# Reading a minibinder's interface with a bacterial kinase

The target is a bacterial kinase, or possibly one domain of it.

Target sequence: MKPRLYIFSGLPATGKSTLAKLLAQKISGAYLRIDTIEQGLRDLCSCDVQGEGYRLAYSIAADNLKSGIHVIADSCNPWVLTRNEWEHVAMENGADFINIEVVCSDAVEHQKRAQHRTNEIAGLTLPGWEDIQKRVYHPWHKEVIRVDTAGKRIQDSFDFLMRMIN

The site spans several helices and nearby loops, with a small hydrophobic patch surrounded by polar and charged side chains. Facing it is a 69-residue minibinder with two helices.

Starting binder sequence: LSGIYTVRENRNMLHTLFMKLQRLMQAIRNYIEDNPDDDPELHDILREIIRIAEEIQEDIVEYVNNHRQ

The predicted pose of the binder on its target:
Amino acid sequence: MKPRLYIFSGLPATGKSTLAKLLAQKISGAYLRIDTIEQGLRDLCSCDVQGEGYRLAYSIAADNLKSGIHVIADSCNPWVLTRNEWEHVAMENGADFINIEVVCSDAVEHQKRAQHRTNEIAGLTLPGWEDIQKRVYHPWHKEVIRVDTAGKRIQDSFDFLMRMIN
Amino acid sequence: LSGIYTVRENRNMLHTLFMKLQRLMQAIRNYIEDNPDDDPELHDILREIIRIAEEIQEDIVEYVNNHRQ
Repeated sequence: MKPRLYIFSGLPATGKSTLAKLLAQKISGAYLRIDTIEQGLRDLCSCDVQGEGYRLAYSIAADNLKSGIHVIADSCNPWVLTRNEWEHVAMENGADFINIEVVCSDAVEHQKRAQHRTNEIAGLTLPGWEDIQKRVYHPWHKEVIRVDTAGKRIQDSFDFLMRMIN
Repeated sequence: LSGIYTVRENRNMLHTLFMKLQRLMQAIRNYIEDNPDDDPELHDILREIIRIAEEIQEDIVEYVNNHRQ
């Protein structure tokens, strides 16, 4: 079976990383979280990160896809540039791809999640609610599976995602 | 100088340029937000710089999209 690149997009605190990790576990895929790569660059190389996390992740994804391993790309992915580049990674490495956007359409619930979530990556500063609201996030103008987590348990959102990608 | 860079090398350099433009625009937006009482003509100039940066970003996206491996 042809390997697949699952390209996640969404603002912080929408449930995106939770769903991405559940998918990676379910399909035994390689989980690539851009925040992990970027924090490693800051900690180990004193790097003022300006997109290197995405560029490194593209290369790691390519290696896994060439080896027939499914890849789950977990990032905000807010720009048309990076969305196009992820698709190119799949196409250039013998894989297909699925774009998945995770949103929380209830602003009150989204704010509560942002204020109460815990940091999973040592040293990473989580964005505050104001920062999330101000973040540049290009609108989607192409086909994308949209998963709205507002008012749902995580398992319900994941069951929906699994139905849409099959 | 022809052929100095491969298609992949050009795309990597354009990705970096795109991100630098993002940082430039954010620095300018932060300055405008932090200095609301500055001369409106200065703010107009700064917004023009943002607009030009956005146009360059659009050109980068178009180039990268039209030049595949």

Every structure and binding effect described here is computed, and none has been measured.

At the start, binder helix 1 makes most of the contacts. Its H15, F18, M19 and Q22 gather around the patch formed by target W79 and L81, while its R11, R23 and E33 form salt bridges farther out. Binder helix 2 adds V61 and V64 against target L81. Each variant is made from and compared with the current lead, meaning the best design so far.

## The patch around target W79 and L81

V61→A shortens a valine on binder helix 2 that rests against target L81. The change is predicted to be about binding-neutral, so the starting design remains the current lead. Alanine still reaches L81, and binder N65 picks up a contact with target N84 and a hydrogen bond to target H88. Those additions may offset whatever the smaller side chain gives up.

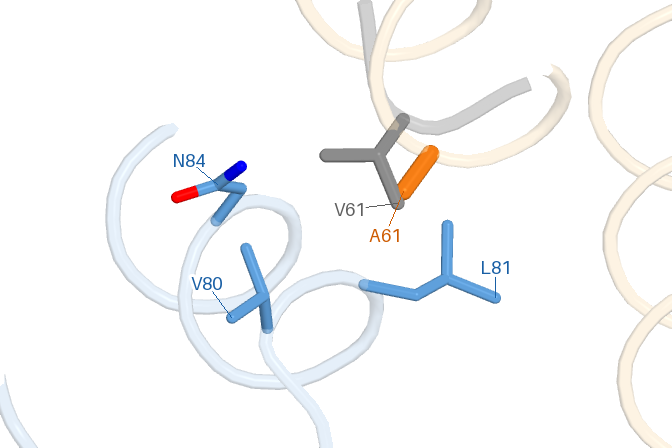
Binder V61→A beside target V80, L81 and N84, with the old side chain in gray, the new one in orange and target residues in blue. Throughout, dashed lines are the polar contacts of just the one model drawn; a bond that most other predictions lack is treated as absent in the text.

Binder F18, on helix 1, lies against both target W79 and L81. If you make F18→H, predicted binding stays roughly put, and phenylalanine is kept. Histidine holds both contacts, while binder K20, Q22 and D34 gain contacts with target Q50, V136 and K134, respectively, the last a salt bridge. A flat aromatic ring seems to serve here even when it is more polar.

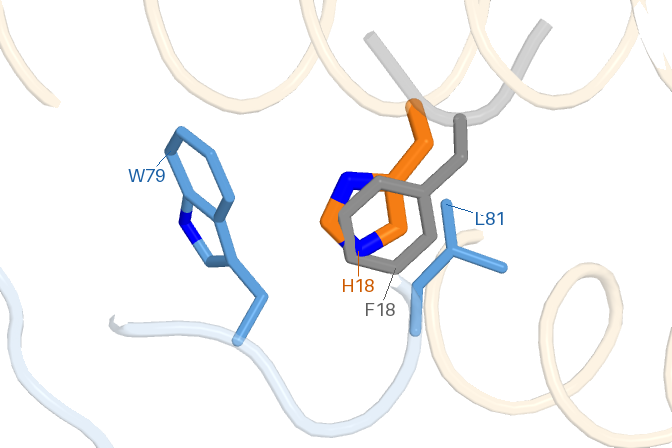
Binder F18→H next to target W79 and L81.

F18→L replaces that same ring on target W79 and L81 with a branched aliphatic side chain. The modeling suggests that this loosens binding relative to the current lead. The variant cannot be placed reliably on the target, so there are no new contacts to read. Since histidine is tolerated and leucine is not, ring shape probably matters more here than hydrophobicity alone.

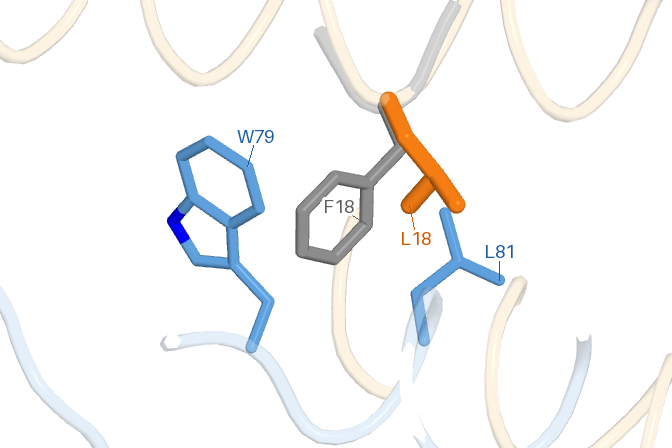
Binder F18→L, overlaid on the earlier design's pose, with target W79 and L81.

V61→K puts a long, positively charged side chain where the binder's valine meets target L81. Computed against the current lead, the outcome is negative for binding, and no dependable bound arrangement emerges. Valine and alanine are both compact and nonpolar, so the likely trouble is fitting lysine's length and charge against a leucine, where its amino group could lose access to water.

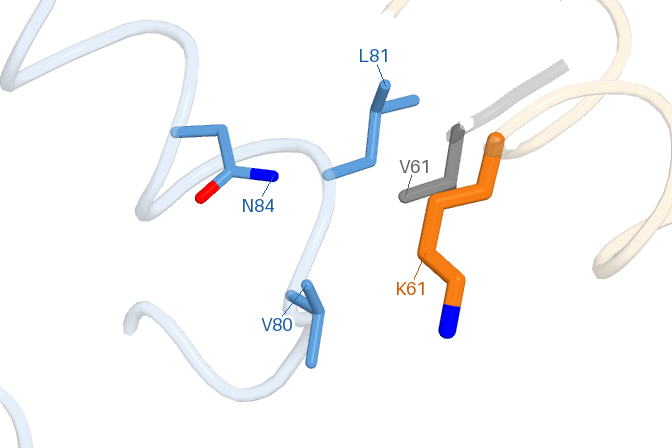
Binder V61→K with target V80, L81 and N84.

## Along helix 1, from target R55 to the V136 loop

N12→D adds a negative charge early in binder helix 1, where asparagine only grazes target R55. Taken alone, this variant may well bind about as tightly as the current lead, according to the prediction, and it is not kept. Aspartate also only brushes R55. Opposite charges look attractive on paper, but this short side chain apparently does not get close enough to pair.

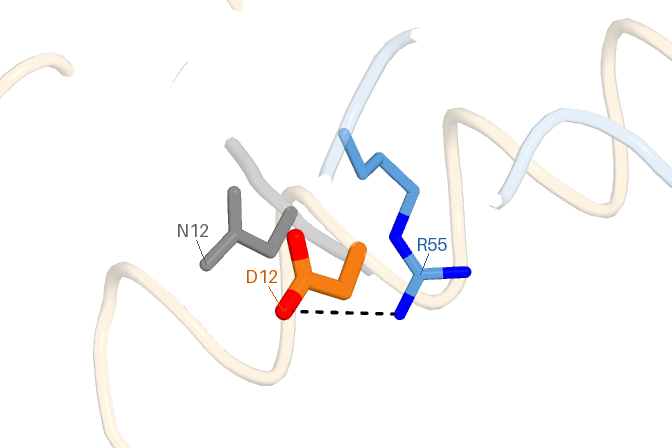
Binder N12→D near target R55.

M25→I swaps a flexible methionine for a beta-branched residue at a binder helix 1 position with no lasting target contact. In this variant, predicted recognition of the target is improved, and it becomes the current lead. Isoleucine makes no steady contact either. However, binder Q22 now meets target V136, and binder Q26 hydrogen-bonds to the backbone of target K134 and V136. The benefit therefore looks indirect, perhaps through a shift in the binder's own packing that presents helix 1 better to this stretch of the target.

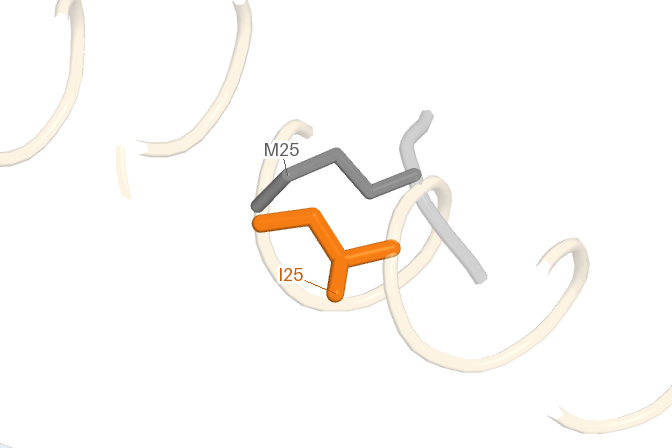
Binder M25→I, with no target residue close enough to be drawn.

M19→T shortens the binder methionine that stretches across target Q50, G51 and W79. The change is a large predicted loss for binding and is dropped. The bound pose becomes uncertain, so any explanation has to come from general chemistry. Threonine is probably too short to span that surface, and it also brings a hydroxyl and a weaker preference for helices to the middle of the interface.

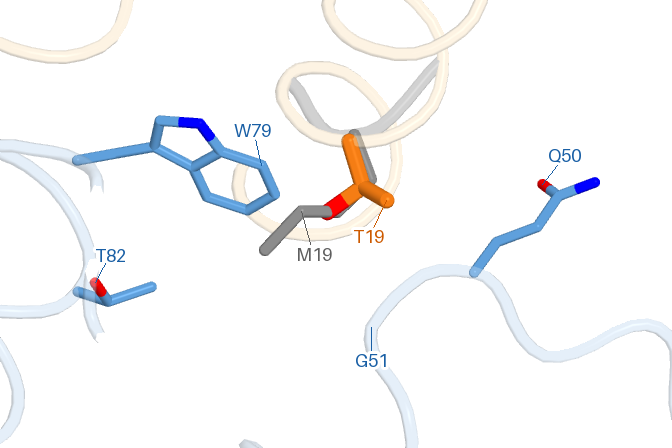
Binder M19→T among target Q50, G51, W79 and T82.

One turn along, binder Q22 hydrogen-bonds to target W79 and leans on both W79 and V136. If you make Q22→A, predicted binding goes up sharply, and the current lead now carries M25→I + Q22→A. Alanine keeps only the packing against W79, and binder V64 loses touch with target L81. A tally of contacts would not explain this gain. One plausible reading is that glutamine crowds the tryptophan, whereas a methyl group lets the helix settle against it. Alanine's strong preference for helices may help too.

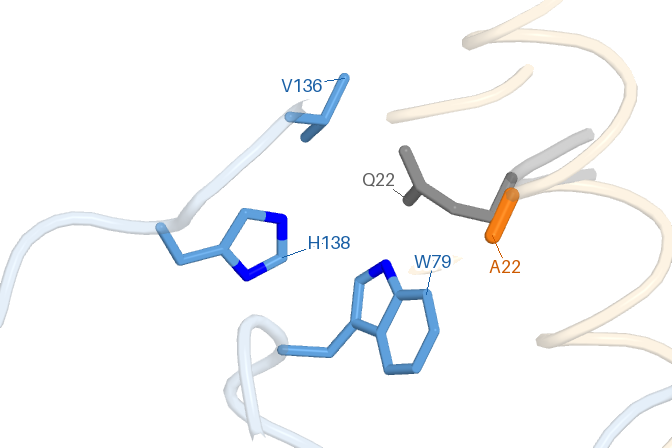
Binder Q22→A with target W79, V136 and H138.

Q26→W puts a bulky ring in place of the binder glutamine that hydrogen-bonds to the backbone of target K134 and V136 and rests on target R135. The modeled complex suggests that this loosens binding, so glutamine stays. Tryptophan merely skims target D131, K134 and R135, although binder V64 regains target L81. The lost hydrogen bonds are the likely cost: an amide can both donate to and accept from an exposed backbone, which an indole cannot match.

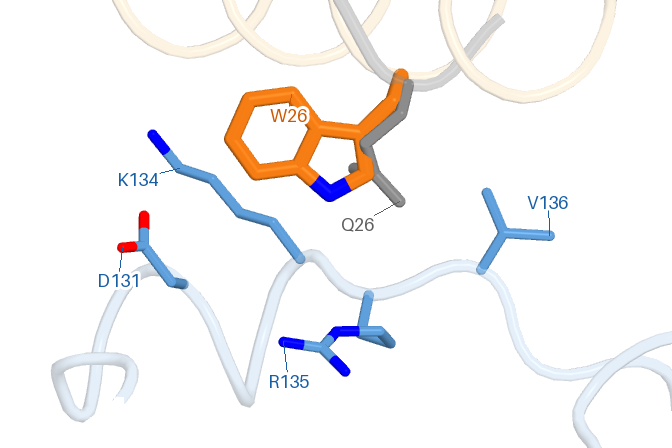
Binder Q26→W beside target D131, K134, R135 and V136.

A22→E introduces a longer, charged side chain where the binder's alanine sits on target W79. Against the current lead, the computed outcome is strongly negative for binding. Glutamate touches target W79 and V136, and binder V64 meets target L81 again, but binder Q26 loses its backbone hydrogen bonds and binder R29 comes off target V136. Glutamine at position 22 is similar in size and allows those hydrogen bonds, so a partly buried charge probably adds to the cost of bulk.

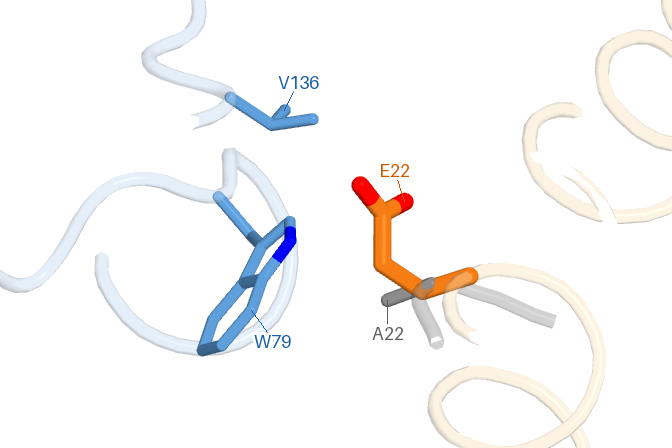
Binder A22→E next to target W79 and V136.

R29→V replaces a long, charged residue on binder helix 1 that lies against target V136. On its own, this change may well make binding tighter, going by the prediction, and it joins M25→I + Q22→A in the current lead. Valine touches the same target residue, so the contacts alone do not explain the gain. A compact nonpolar group may simply suit a valine partner better, with less flexibility to lose and no positive charge near target K134.

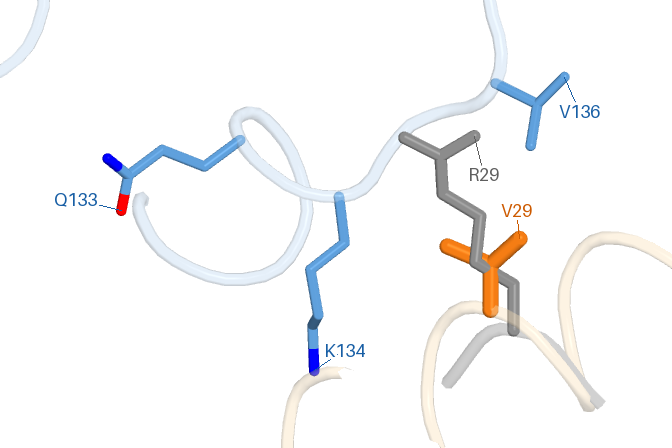
Binder R29→V with target Q133, K134 and V136.

A22→G removes the binder methyl group that contacts target W79. In this variant, predicted recognition is about equal to that of the current lead, which keeps alanine. Glycine hardly reaches W79, binder M19 gains a contact with target Y54, and binder N30 loses one with target K134. With alanine and glycine both ahead of glutamine and glutamate, smallness seems to be the main requirement.

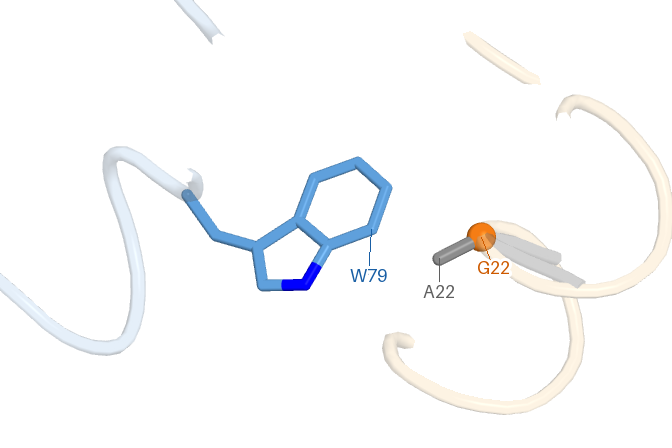
Binder A22→G beside target W79.

## The polar rim and the surface by target Q50

E33→S trims a glutamate near the end of binder helix 1 that, in the current lead, rests against target K134. The change is computed to be essentially binding-neutral and is not carried forward. Serine still touches K134, while binder R23 loses its contact with target Q50. The negative charge appears to add little here, as is common for charges near the wet edge of an interface.

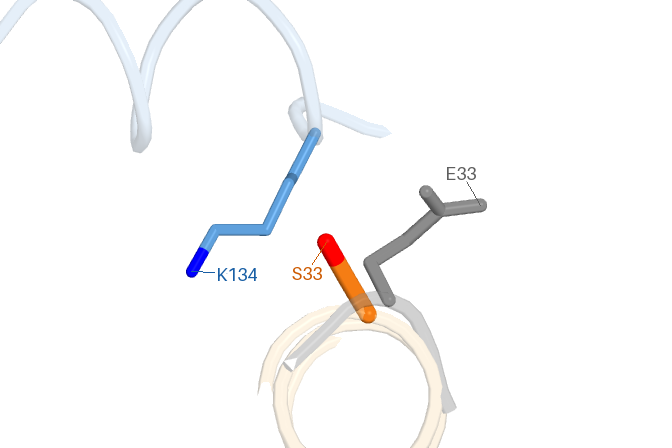
Binder E33→S near target K134.

On binder helix 2, N65 makes only glancing contact with target N84 and H88. If you make N65→D, modeled binding stays about where it is, and asparagine is retained. Aspartate forms a hydrogen bond to N84 but also sits close to the negatively charged target E85. The new bond and the repulsion may roughly cancel.

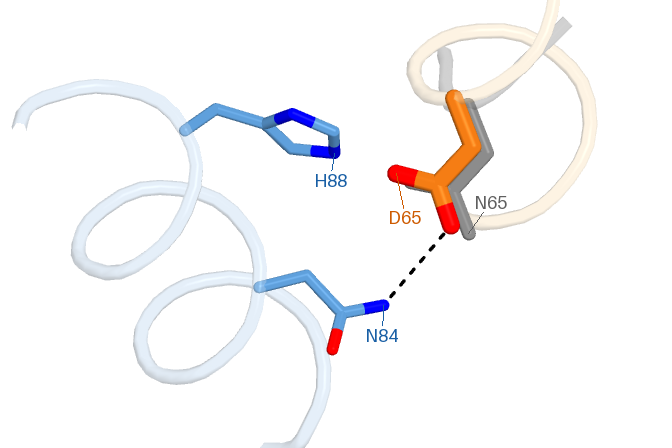
Binder N65→D with target N84 and H88.

M19→Q keeps much of the length of the binder methionine that covers target Q50, G51 and W79, but gives it a polar tip. The modeled complex suggests looser binding than in the current lead. Glutamine holds on to Q50 and G51 but lets go of W79. Binder H15 also loses its contact with target G51 and its hydrogen bond to target Y58, and binder Q26 leaves target R135, though binder V64 regains target L81. Together with the larger predicted loss for threonine, this suggests that position 19 needs both reach and nonpolar character.

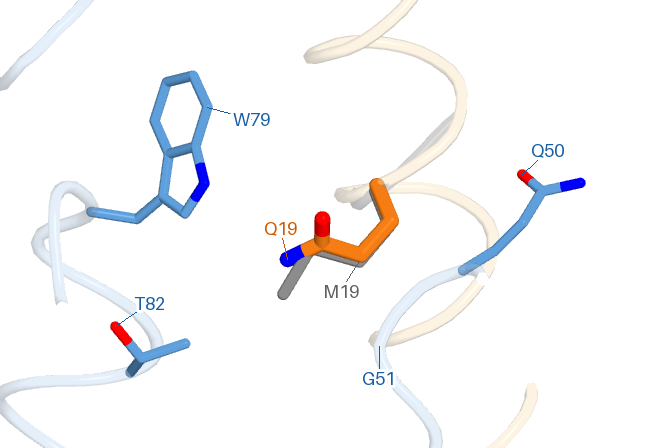
Binder M19→Q among target Q50, G51, W79 and T82.

E33→Q removes the charge from the binder glutamate beside target K134 while preserving its shape. Computed against the current lead, the outcome is about flat for binding, so glutamate stays. Glutamine keeps the K134 contact, and binder R23 again parts from target Q50. This is a cleaner test of charge than serine offers, and it also suggests that the charge is dispensable.

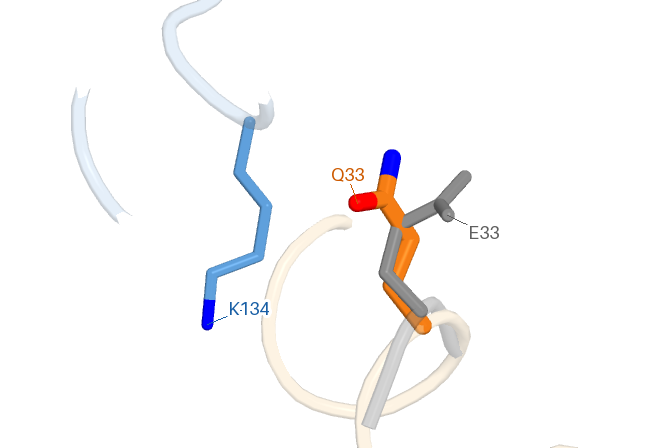
Binder E33→Q next to target K134.

E33→A cuts the same binder side chain, lying against target K134, down to a methyl group. Taken alone, this variant is expected to bind about as tightly as the current lead, and it is not adopted. Alanine still contacts K134, while binder R23 and Q26 lose their packing against target Q50 and R135, respectively. Neither length nor polarity seems to matter much at position 33.

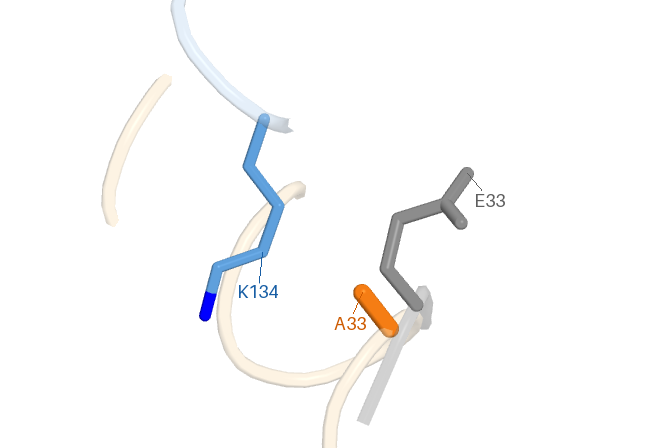
Binder E33→A beside target K134.

## The edge at target R55 and the start of helix 2

N12→E lengthens and charges a binder residue that, in the current lead, has a backbone hydrogen bond with target R55. Predicted recognition in this variant is about the same, so asparagine remains. Glutamate lies against R55 and forms the salt bridge that aspartate does not make in the starting design, and binder V64 returns to target L81. The ion pair may only repay the cost of shedding water and ordering two flexible side chains.

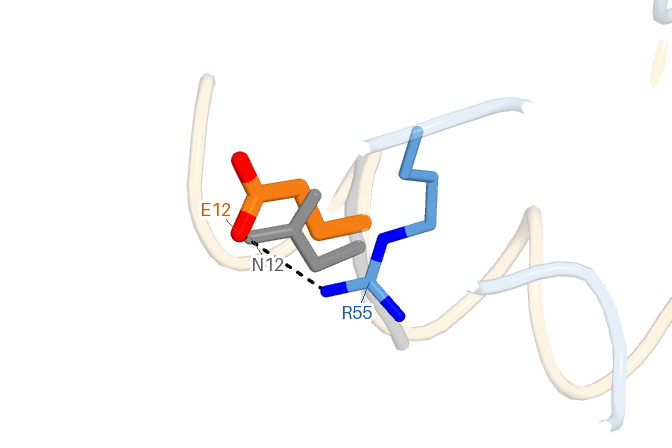
Binder N12→E with target R55.

P40→E replaces a proline at the beginning of binder helix 2 that has no persistent contact with the target. The change is predicted to be roughly binding-neutral and is left out. Glutamate does not engage the target either. Both residues are usually comfortable in the first turn of a helix, which may be why the swap matters so little.

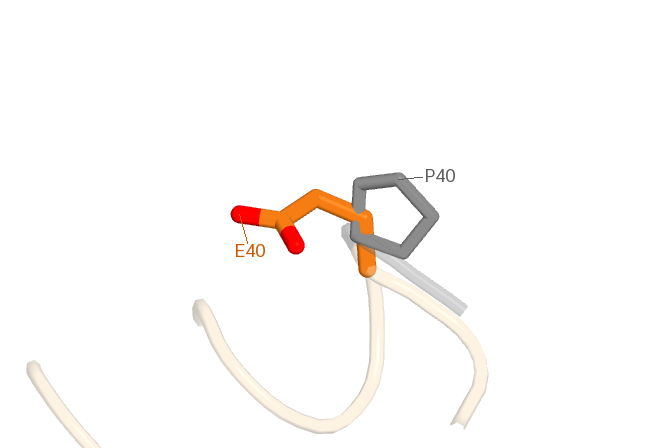
Binder P40→E, with no target residue near enough to be shown.

## The interface as a whole

The best design overall carries Q22→A + M25→I + R29→V. It is predicted to bind far better than the starting design, and its interface is modeled with confidence.

Final binder sequence: LSGIYTVRENRNMLHTLFMKLARLIQAIVNYIEDNPDDDPELHDILREIIRIAEEIQEDIVEYVNNHRQ

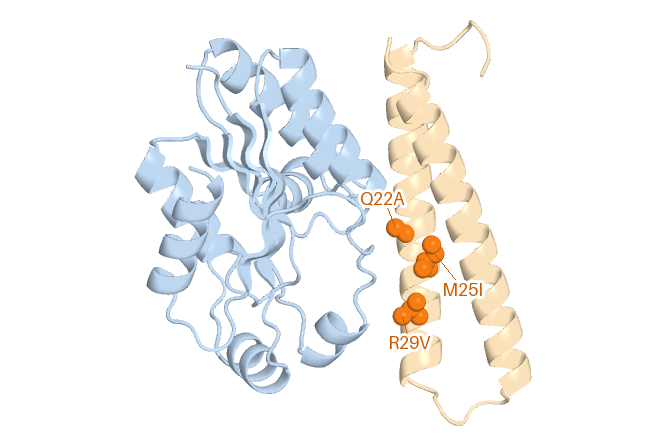
The whole final complex, with the target in pale blue, the binder in pale orange and the side chains that differ from the start as orange spheres.

The predictions favor a helix that fits closely over target W79 and L81 and continues along the loop around target V136. On the binder, that means an aromatic ring at 18 (phenylalanine or histidine), a long nonpolar methionine at 19 and a very small residue at 22 (alanine or glycine). Farther along, they favor glutamine at 26 to hydrogen-bond with the target backbone, valine over arginine at 29, and isoleucine over methionine at 25, apparently as indirect support. On helix 2, position 61 suits a small nonpolar residue.

Polar contacts surround this core in the final model. Binder H15 and T16 hydrogen-bond to target Y58 and R55, respectively, and salt bridges join binder R23 to target D48, binder D34 to target K134, and binder R68 to target E85 and E92. None of these binder residues is varied, so their individual worth is unknown. Binder positions 12, 33, 40 and 65 tolerate the changes tried, with no clear predicted gain even from an added salt bridge or hydrogen bond.

The binder changes that the predictions argue against are leucine at 18, a short or polar residue at 19, a long and especially an acidic one at 22, tryptophan at 26 and lysine at 61.